The target, a barstar (barnase inhibitor) domain-containing protein from Bacillaceae: MSLLDECIEALGEDVHILYKGNREQILNDFENSFPFADWGQIEWKKVSSYEQVDTFDEIRSFLNQKLNEYSDIVYVIWDEGTLPIIQTALDKVFEAIDDVTAVSFDTWIFSPSSGYVIEIFHDGEIKVGLK

The starting binder, a nanobody: EVQLVESGGGLVKPGGSLRLSCAASGFTLSSYVMAWFRQAPGKEREFVSAINPYGSTKYADSVKGRFTISRDNAKNSLYLQMNSLRAEDTAVYYCAAMRKHRNVGAPSEYDVWGQGTLVTVSS

Modelled complex:
């Protein structure tokens, strides 16, 4: 069973797996929402509101402080182009975070409706930011 | 028994090339994050390169463009092609494996280690 299969199983039954055109639509939205550096990371110096955090509770604190309310609907995006994009709930991602981040080296959790992103990079750093 | 065994180390002149191999036994390496680390005398073990089950790769900045990580699933083996070698590449090179990670460059995250193979780059 692949790491992706384990991730989907851990997230539960309320996941939507995006392939092809639907995947590309979200990916394009993501790349238009946040500036990427040549090395494949969000160029955080160009993001006006962001925080580097040590825990996932700090992510909730940042979002509650900055947004007052925000959508739980998120898209999980990996640095590997052959992987689909997963639509699910943010709380489900946090419950299964070890399985989500294990799928590939770099993971982004993107909310287009609320305009936030969580980056979990292969060096262990976690950042949360706003469009 | 779960084991990783490196080979291919040796003496090479600056600008030269070497290919390191790492044979895995007791587990299927294609299901793991596989990595190369190196340790020069008096220094801490440092990240060189990693490859994950999907074939995505990461490289330390100091080796990008010169080193290539790859694997052969049929032979259950990991490789490191090292080109344009420099004196600062002199180190014992280690193969390592882990199933799940949050920091690919942290030695403490890896569950299985080889014994190492010495690479010396000297004129």
């Amino acid at each position: 069973m692949s790491l992706l299969d384990e991730c989907i199983e851990a997230l539960g039954e309320d996941v939507h797996i995006l392939y092809k055109g639907n995947r590309e639509q979200i990916l394009n939205d993501f790349e238009n929402s946040f500036p990427f550096a040549d090395w494949g990371q969000i160029e955080w110096k160009k993001v006006s509101s962001y925080e580097q955090v040590d825990t996932f509770d700090e992510i909730r604190s940042f979002l509650n402080q900055k947004l007052n309310e925000y959508s739980d609907i998120v898209y999980v995006i990996w640095d590997e182009g052959t992987l689909p994009i997963i639509q699910t709930a943010l709380d489900k991602v946090f419950e299964a975070i070890d399985d989500v981040t294990a799928v590939s080296f770099d993971t982004w959790i993107f909310s287009p409706s609320s305009g936030y992103v969580i980056e979990i990079f292969h060096d262990g750093e976690i950042k949360v930011g706003l469009k | 028994e779960v084991q990783l065994v490196e080979s291919g180390g040796g003496l090479v002149k600056p600008g030269g090339s070497l290919r390191l191999s790492c044979a895995a036994s007791g587990f299927t390496l294609s299901s793991y994050v596989m990595a190369w680390f190196r340790q020069a005398p008096g220094k801490e073990r440092e990240f060189v390169s990693a490859i994950n089950p999907y074939g995505s790769t990461k490289y330390a900045d100091s080796v990008k463009g010169r080193f290539t990580i790859s694997r052969d699933n049929a032979k259950n083996s990991l490789y490191l092609q090292m080109n344009s070698l420099r004196a600062e590449d002199t180190a014992v090179y280690y193969c390592a494996a882990m199933r799940k990670h949050r920091n690919v460059g942290a030695p403490s995250e890896y569950d299985v280690w080889g014994q190492g193979t010495l690479v010396t780059v000297s004129s």

The site centred on the target's Phe105 and His122, with the acidic loop residues Asp79, Glu80 and Asp106 nearby. The binder's CDR2 loop covered this patch, while CDR3 shared Phe105 and His122 and extended to helices bearing Glu6, Phe56 and Asp99. Numbering is sequential along each chain and follows no antibody scheme.

All structures and effects on binding described here came from computational prediction, and none from a laboratory test. Each candidate made one replacement in the running best, initially the starting binder.

## Candidate 1: Asn103→Ser

Asn103→Ser made predicted binding weaker. The CDR3 asparagine had hydrogen-bonded to the backbone of target Asp123 and rested against Asp123 and Gly124. Serine kept the bond but lost the packing, and binder Arg102 lost contact with target Phe56. The hydrogen bond was apparently only part of asparagine's contribution.

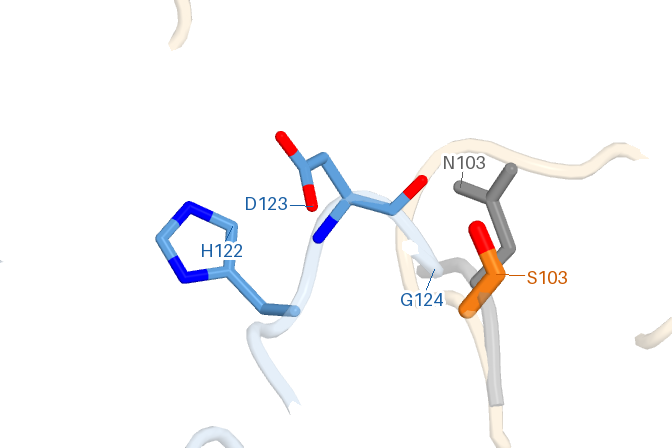
Asn103→Ser, with the old side chain gray, the new one orange, and target His122, Asp123 and Gly124 blue. Throughout, dashed lines are the polar contacts of just the one model drawn; the text counts only contacts that most of the models share.

## Candidate 2: Asn52→Val

The prediction for Asn52→Val was much poorer binding. In CDR2, Asn52 had lain against target Phe105; with valine, the binder could not be placed reliably. Although valine is more hydrophobic, its branching close to the backbone may have fitted this space badly.

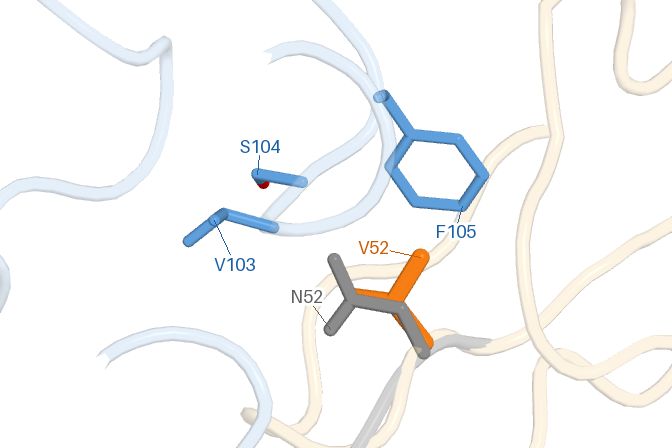
Asn52→Val beside target Val103, Ser104 and Phe105.

## Candidate 3: Val104→Gly

With Val104→Gly, affinity was expected to fall sharply. This CDR3 valine had touched target Phe105 and His122 and formed a backbone-to-backbone hydrogen bond with the latter. No dependable complex emerged with glycine, which removed the nonpolar side chain and probably loosened the backbone that made the bond.

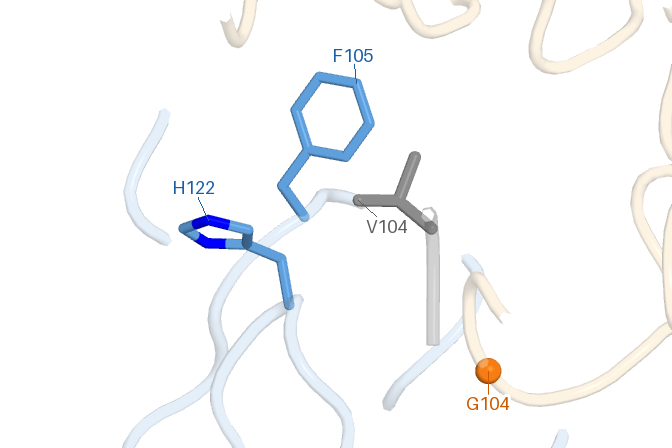
Val104→Gly laid onto the earlier design's pose, with target Phe105 and His122.

## Candidate 4: Tyr54→Lys

The Tyr54→Lys variant was modelled as a far weaker binder than the running best. The CDR2 tyrosine had leaned on target Glu80 and Leu83. Lysine might in principle have paired with the glutamate, but the binding geometry became uncertain, suggesting that charge was no substitute for a broad ring.

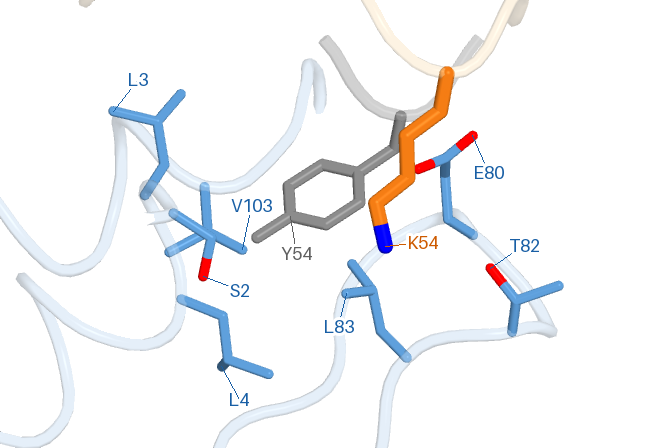
Tyr54→Lys among target residues including Leu3, Glu80, Leu83 and Val103.

## Candidate 5: Lys58→Arg

With Lys58→Arg in place, the binder was predicted to outbind the running best by a wide margin. At this CDR2 position, arginine preserved lysine's salt bridges to target Asp79 and Asp106 and its packing against Phe105 and His122. It added a hydrogen bond to His122, while binder His101 gained one to the backbone of target Ser104. The flat guanidinium group, with its several donors, probably served more partners at once than lysine's amine could. This candidate became the running best.

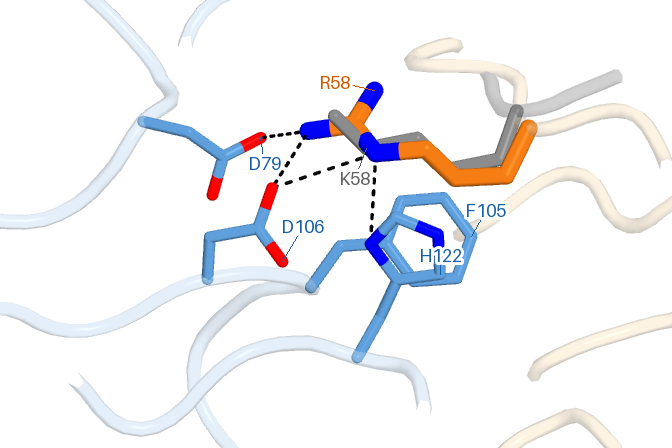
Lys58→Arg amid target Asp79, Phe105, Asp106 and His122.

## Candidate 6: Arg58→Asn

When the binder took on Arg58→Asn, the computed result was a large loss of binding, with no well-defined complex. Short and neutral, asparagine presumably could neither replace the salt bridges to the two target aspartates nor readily reach His122.

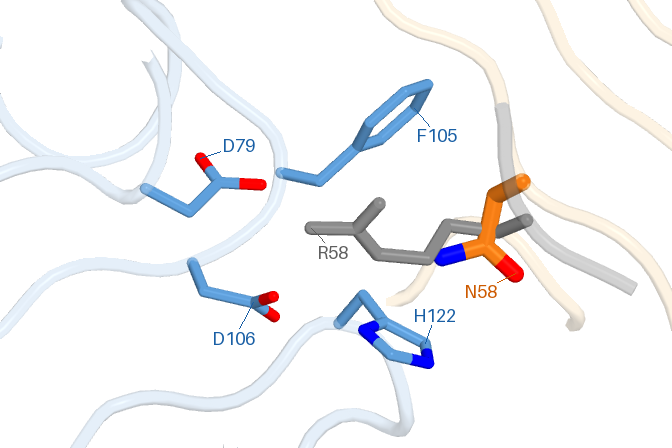
Arg58→Asn with target Asp79, Phe105, Asp106 and His122.

## Candidate 7: Arg58→Gln

Arg58→Gln weakened modelled binding. Glutamine retained the packing against target Phe105 and His122 and the hydrogen bond to His122, but neither salt bridge. Binder His101 also lost its bond to target Ser104, and binder Asn103 its contact with Gly124. The penalty was smaller than for asparagine, suggesting that reach and hydrogen bonding had value even without charge.

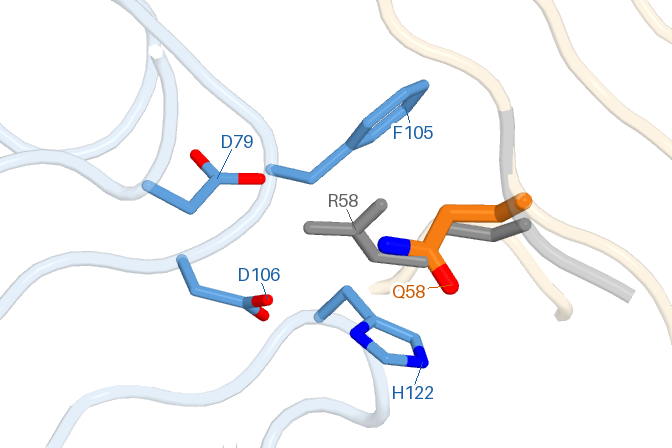
Arg58→Gln beside target Asp79, Phe105, Asp106 and His122.

## Candidate 8: Arg58→Gly

For Arg58→Gly, the computed verdict was much poorer binding. Glycine left no side chain to meet the target's two aspartates or its Phe105 and His122 rings, which probably explained why the binder found no convincing position.

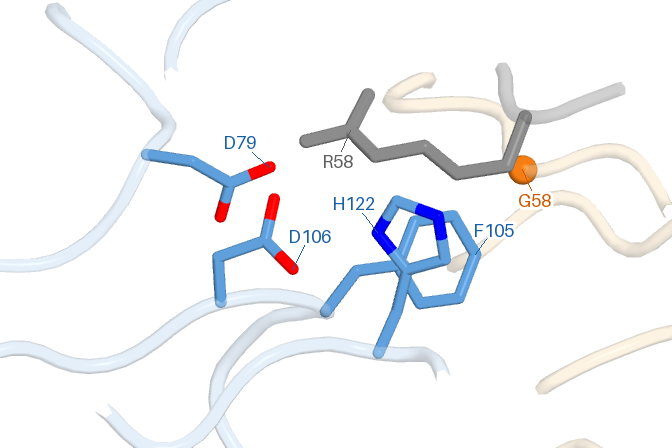
Arg58→Gly near target Asp79, Phe105, Asp106 and His122.

## Candidate 9: Pro53→Val

Following Pro53→Val, affinity was predicted to increase. Neither residue made a lasting contact with the target from this CDR2 position. The neighbouring Tyr54, however, gained a hydrogen bond to the backbone of target Val103 and packing against target Ser104. Releasing proline's backbone constraint may have let the tyrosine settle more closely. Val53 was carried forward with Arg58 as the running best.

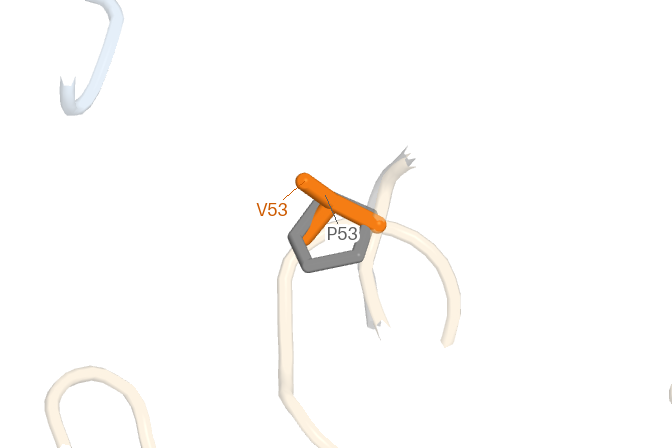
Pro53→Val, with no target residue close enough to be drawn.

## Candidate 10: Asn103→Gly

The Asn103→Gly variant was a weaker predicted binder than the running best. Contacts with target Asp123 and Gly124 disappeared, and others shifted along CDR3. Binder Lys100 lost salt bridges to target Glu6 and Asp99, while binder His101 exchanged its bond to target Ser104 for bonds to the backbone of target Ala102. Binder Arg99 gained contact with Leu3. Glycine's flexibility may have spread the disturbance through the loop.

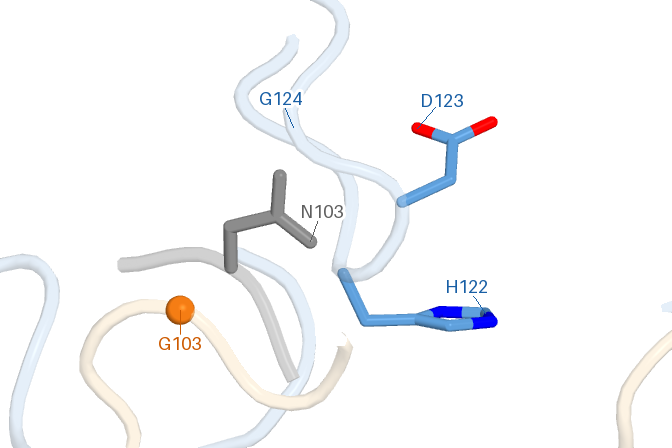
Asn103→Gly beside target His122, Asp123 and Gly124.

## Candidate 11: Arg99→Lys

With Arg99→Lys in place, the binder fell far short of the running best in predicted binding. The CDR3 arginine had formed a salt bridge with target Glu6. Lysine conserved the charge, yet gave no trustworthy placement, so arginine's length or paired hydrogen bonding may have mattered.

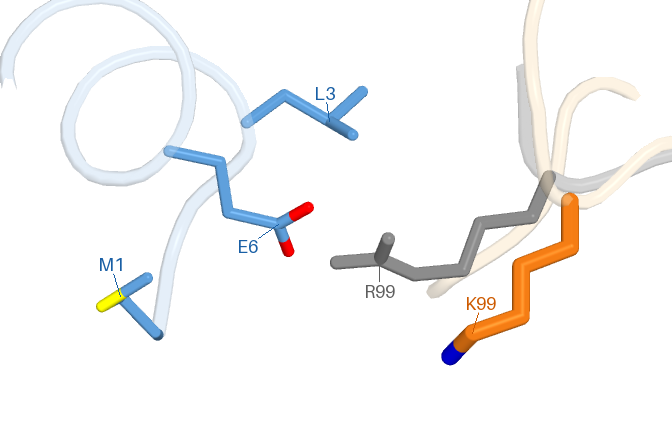
Arg99→Lys laid onto the earlier design's pose, with target Met1, Leu3 and Glu6.

## Candidate 12: Tyr54→Met

Taking on Tyr54→Met brought a large loss of computed binding. Methionine still touched target Glu80, Leu83 and Ser104, but could not donate the hydrogen bond to the target's Val103 backbone. Packing alone seemed insufficient, although the roles of tyrosine's hydroxyl and its rigid ring could not be separated.

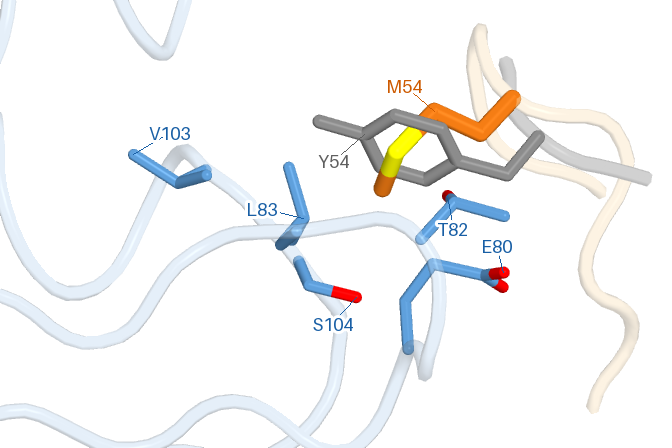
Tyr54→Met among target Glu80, Thr82, Leu83, Val103 and Ser104.

## Candidate 13: Ile51→Pro

Ile51→Pro made predicted binding much weaker and left the binder's orientation unresolved. Isoleucine had only grazed target Phe105, so lost contact hardly explained the result. Proline, which lacks a backbone amide hydrogen, may have distorted the base of CDR2.

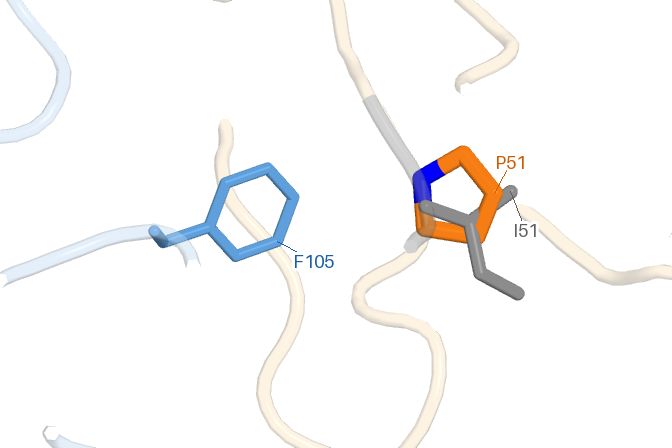
Ile51→Pro laid onto the earlier design's pose, with target Phe105.

## Candidate 14: Ser56→Ile

The prediction for Ser56→Ile was much poorer binding. The CDR2 serine had hydrogen-bonded to target Glu80 and touched Phe105. Isoleucine lay against Asp79, Glu80 and Phe105 without that bond. Binder Val33 also met Phe105, and binder His101 switched its bonding from target Ser104 to Ala102. The added packing probably failed to repay the cost of placing hydrocarbon against two carboxylates.

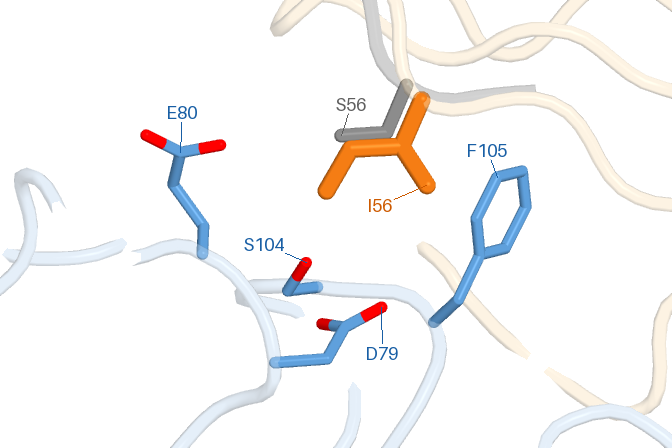
Ser56→Ile beside target Asp79, Glu80, Ser104 and Phe105.

## Candidate 15: Tyr54→Lys

With Tyr54→Lys, now alongside Val53 and Arg58, affinity was expected to drop steeply. Lysine merely brushed target Glu80 and Leu83, and lacked tyrosine's contacts with target Val103 and Ser104. As in candidate 4, a nearby acid did not appear to make this a suitable place for lysine.

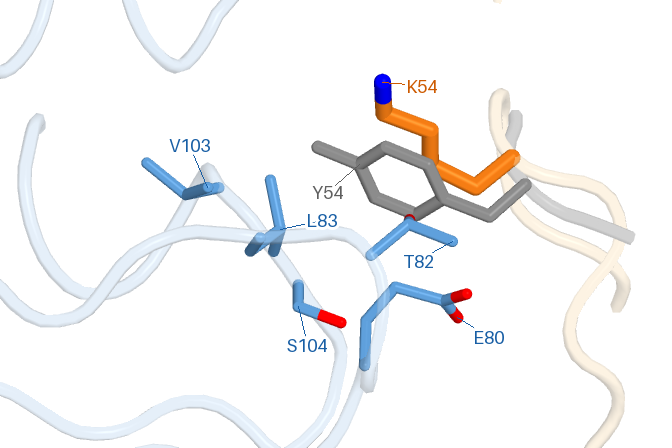
Tyr54→Lys with target Glu80, Thr82, Leu83, Val103 and Ser104.

## Candidate 16: Ser56→Phe

The Ser56→Phe variant was computed to be a far weaker binder than the running best, with no clear arrangement on the target. Like isoleucine, phenylalanine could not replace serine's hydrogen bond to target Glu80, and its bulk probably crowded the space beside Phe105.

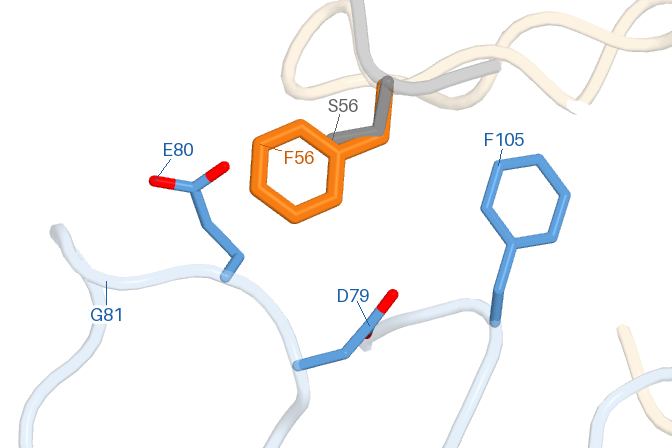
Ser56→Phe near target Asp79, Glu80, Gly81 and Phe105.

## Candidate 17: Arg102→Pro

With Arg102→Pro in place, the binder was predicted to underperform the running best severely. This CDR3 arginine had rested on target Phe56 and paired with Asp98. The proline variant could not be positioned with any certainty, perhaps because it both removed those contacts and constrained the loop.

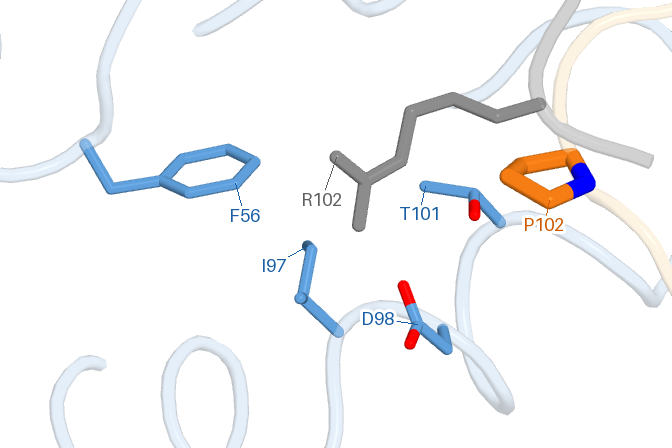
Arg102→Pro laid onto the earlier design's pose, with target Phe56, Ile97, Asp98 and Thr101.

## Candidate 18: Arg58→Phe

When the binder took on Arg58→Phe, the modelled result was a large loss of binding. Of arginine's contacts, only packing against target His122 survived. Binder Ala50 also left Phe105, although binder Arg99 gained contact with Leu3. An aromatic ring apparently offered little where the target presented two acids and a hydrogen-bonding partner.

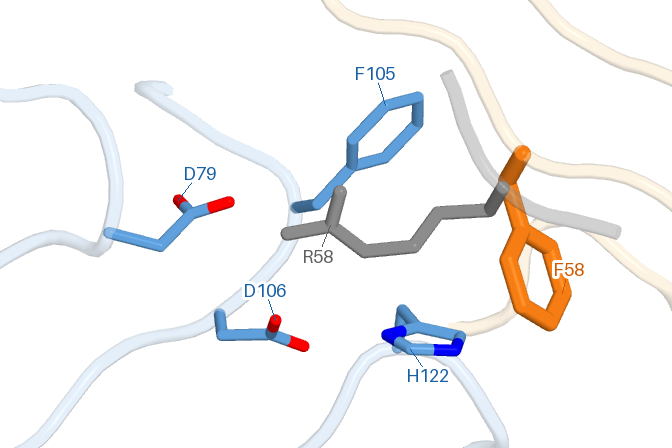
Arg58→Phe amid target Asp79, Phe105, Asp106 and His122.

## The design and its site

The best design overall carried Pro53→Val/Lys58→Arg: EVQLVESGGGLVKPGGSLRLSCAASGFTLSSYVMAWFRQAPGKEREFVSAINVYGSTRYADSVKGRFTISRDNAKNSLYLQMNSLRAEDTAVYYCAAMRKHRNVGAPSEYDVWGQGTLVTVSS

It was predicted to bind far better than the starting nanobody, and its interface was modelled with confidence.

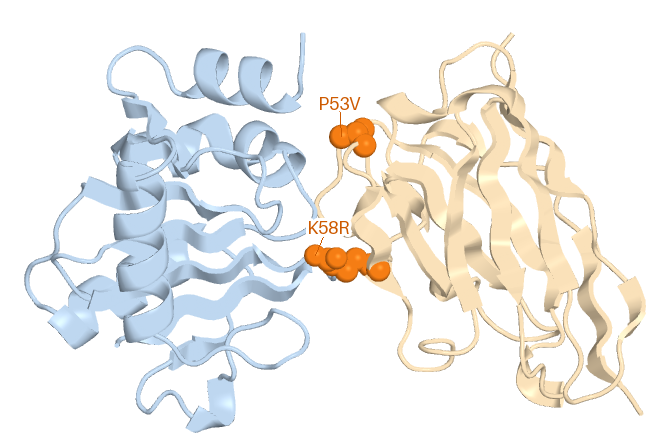
The whole final complex, with the target pale blue, the binder pale orange, and the Val53 and Arg58 side chains as orange spheres.

The predictions favored a binder that surrounded target Phe105 while satisfying the polar groups around it. Binder Ala50, Asn52, Ser56, Arg58, His101 and Val104 all met that ring. In CDR2, the preference was for arginine at 58 to join two aspartates and His122, a small hydrogen-bond donor at 56 for Glu80, and tyrosine at 54 to combine packing with a bond to the target backbone. Valine was preferred to proline at 53, probably through its effect on that tyrosine.

In CDR3, the favored design set Arg99, Lys100 and Arg102 against the acids of the target's helices, with Asn103 and Val104 supplying both packing and hydrogen bonds along target residues 122 to 124.

The predictions argued against glycine at binder positions 58, 103 and 104, proline at 51 and 102, and nonpolar substitutes at 52, 54, 56 and 58. Positive charge alone was also insufficient: lysine ranked below tyrosine at 54 and below arginine at 58 and 99, suggesting that this acidic site favored side chains whose shape, reach and hydrogen bonding matched their partners.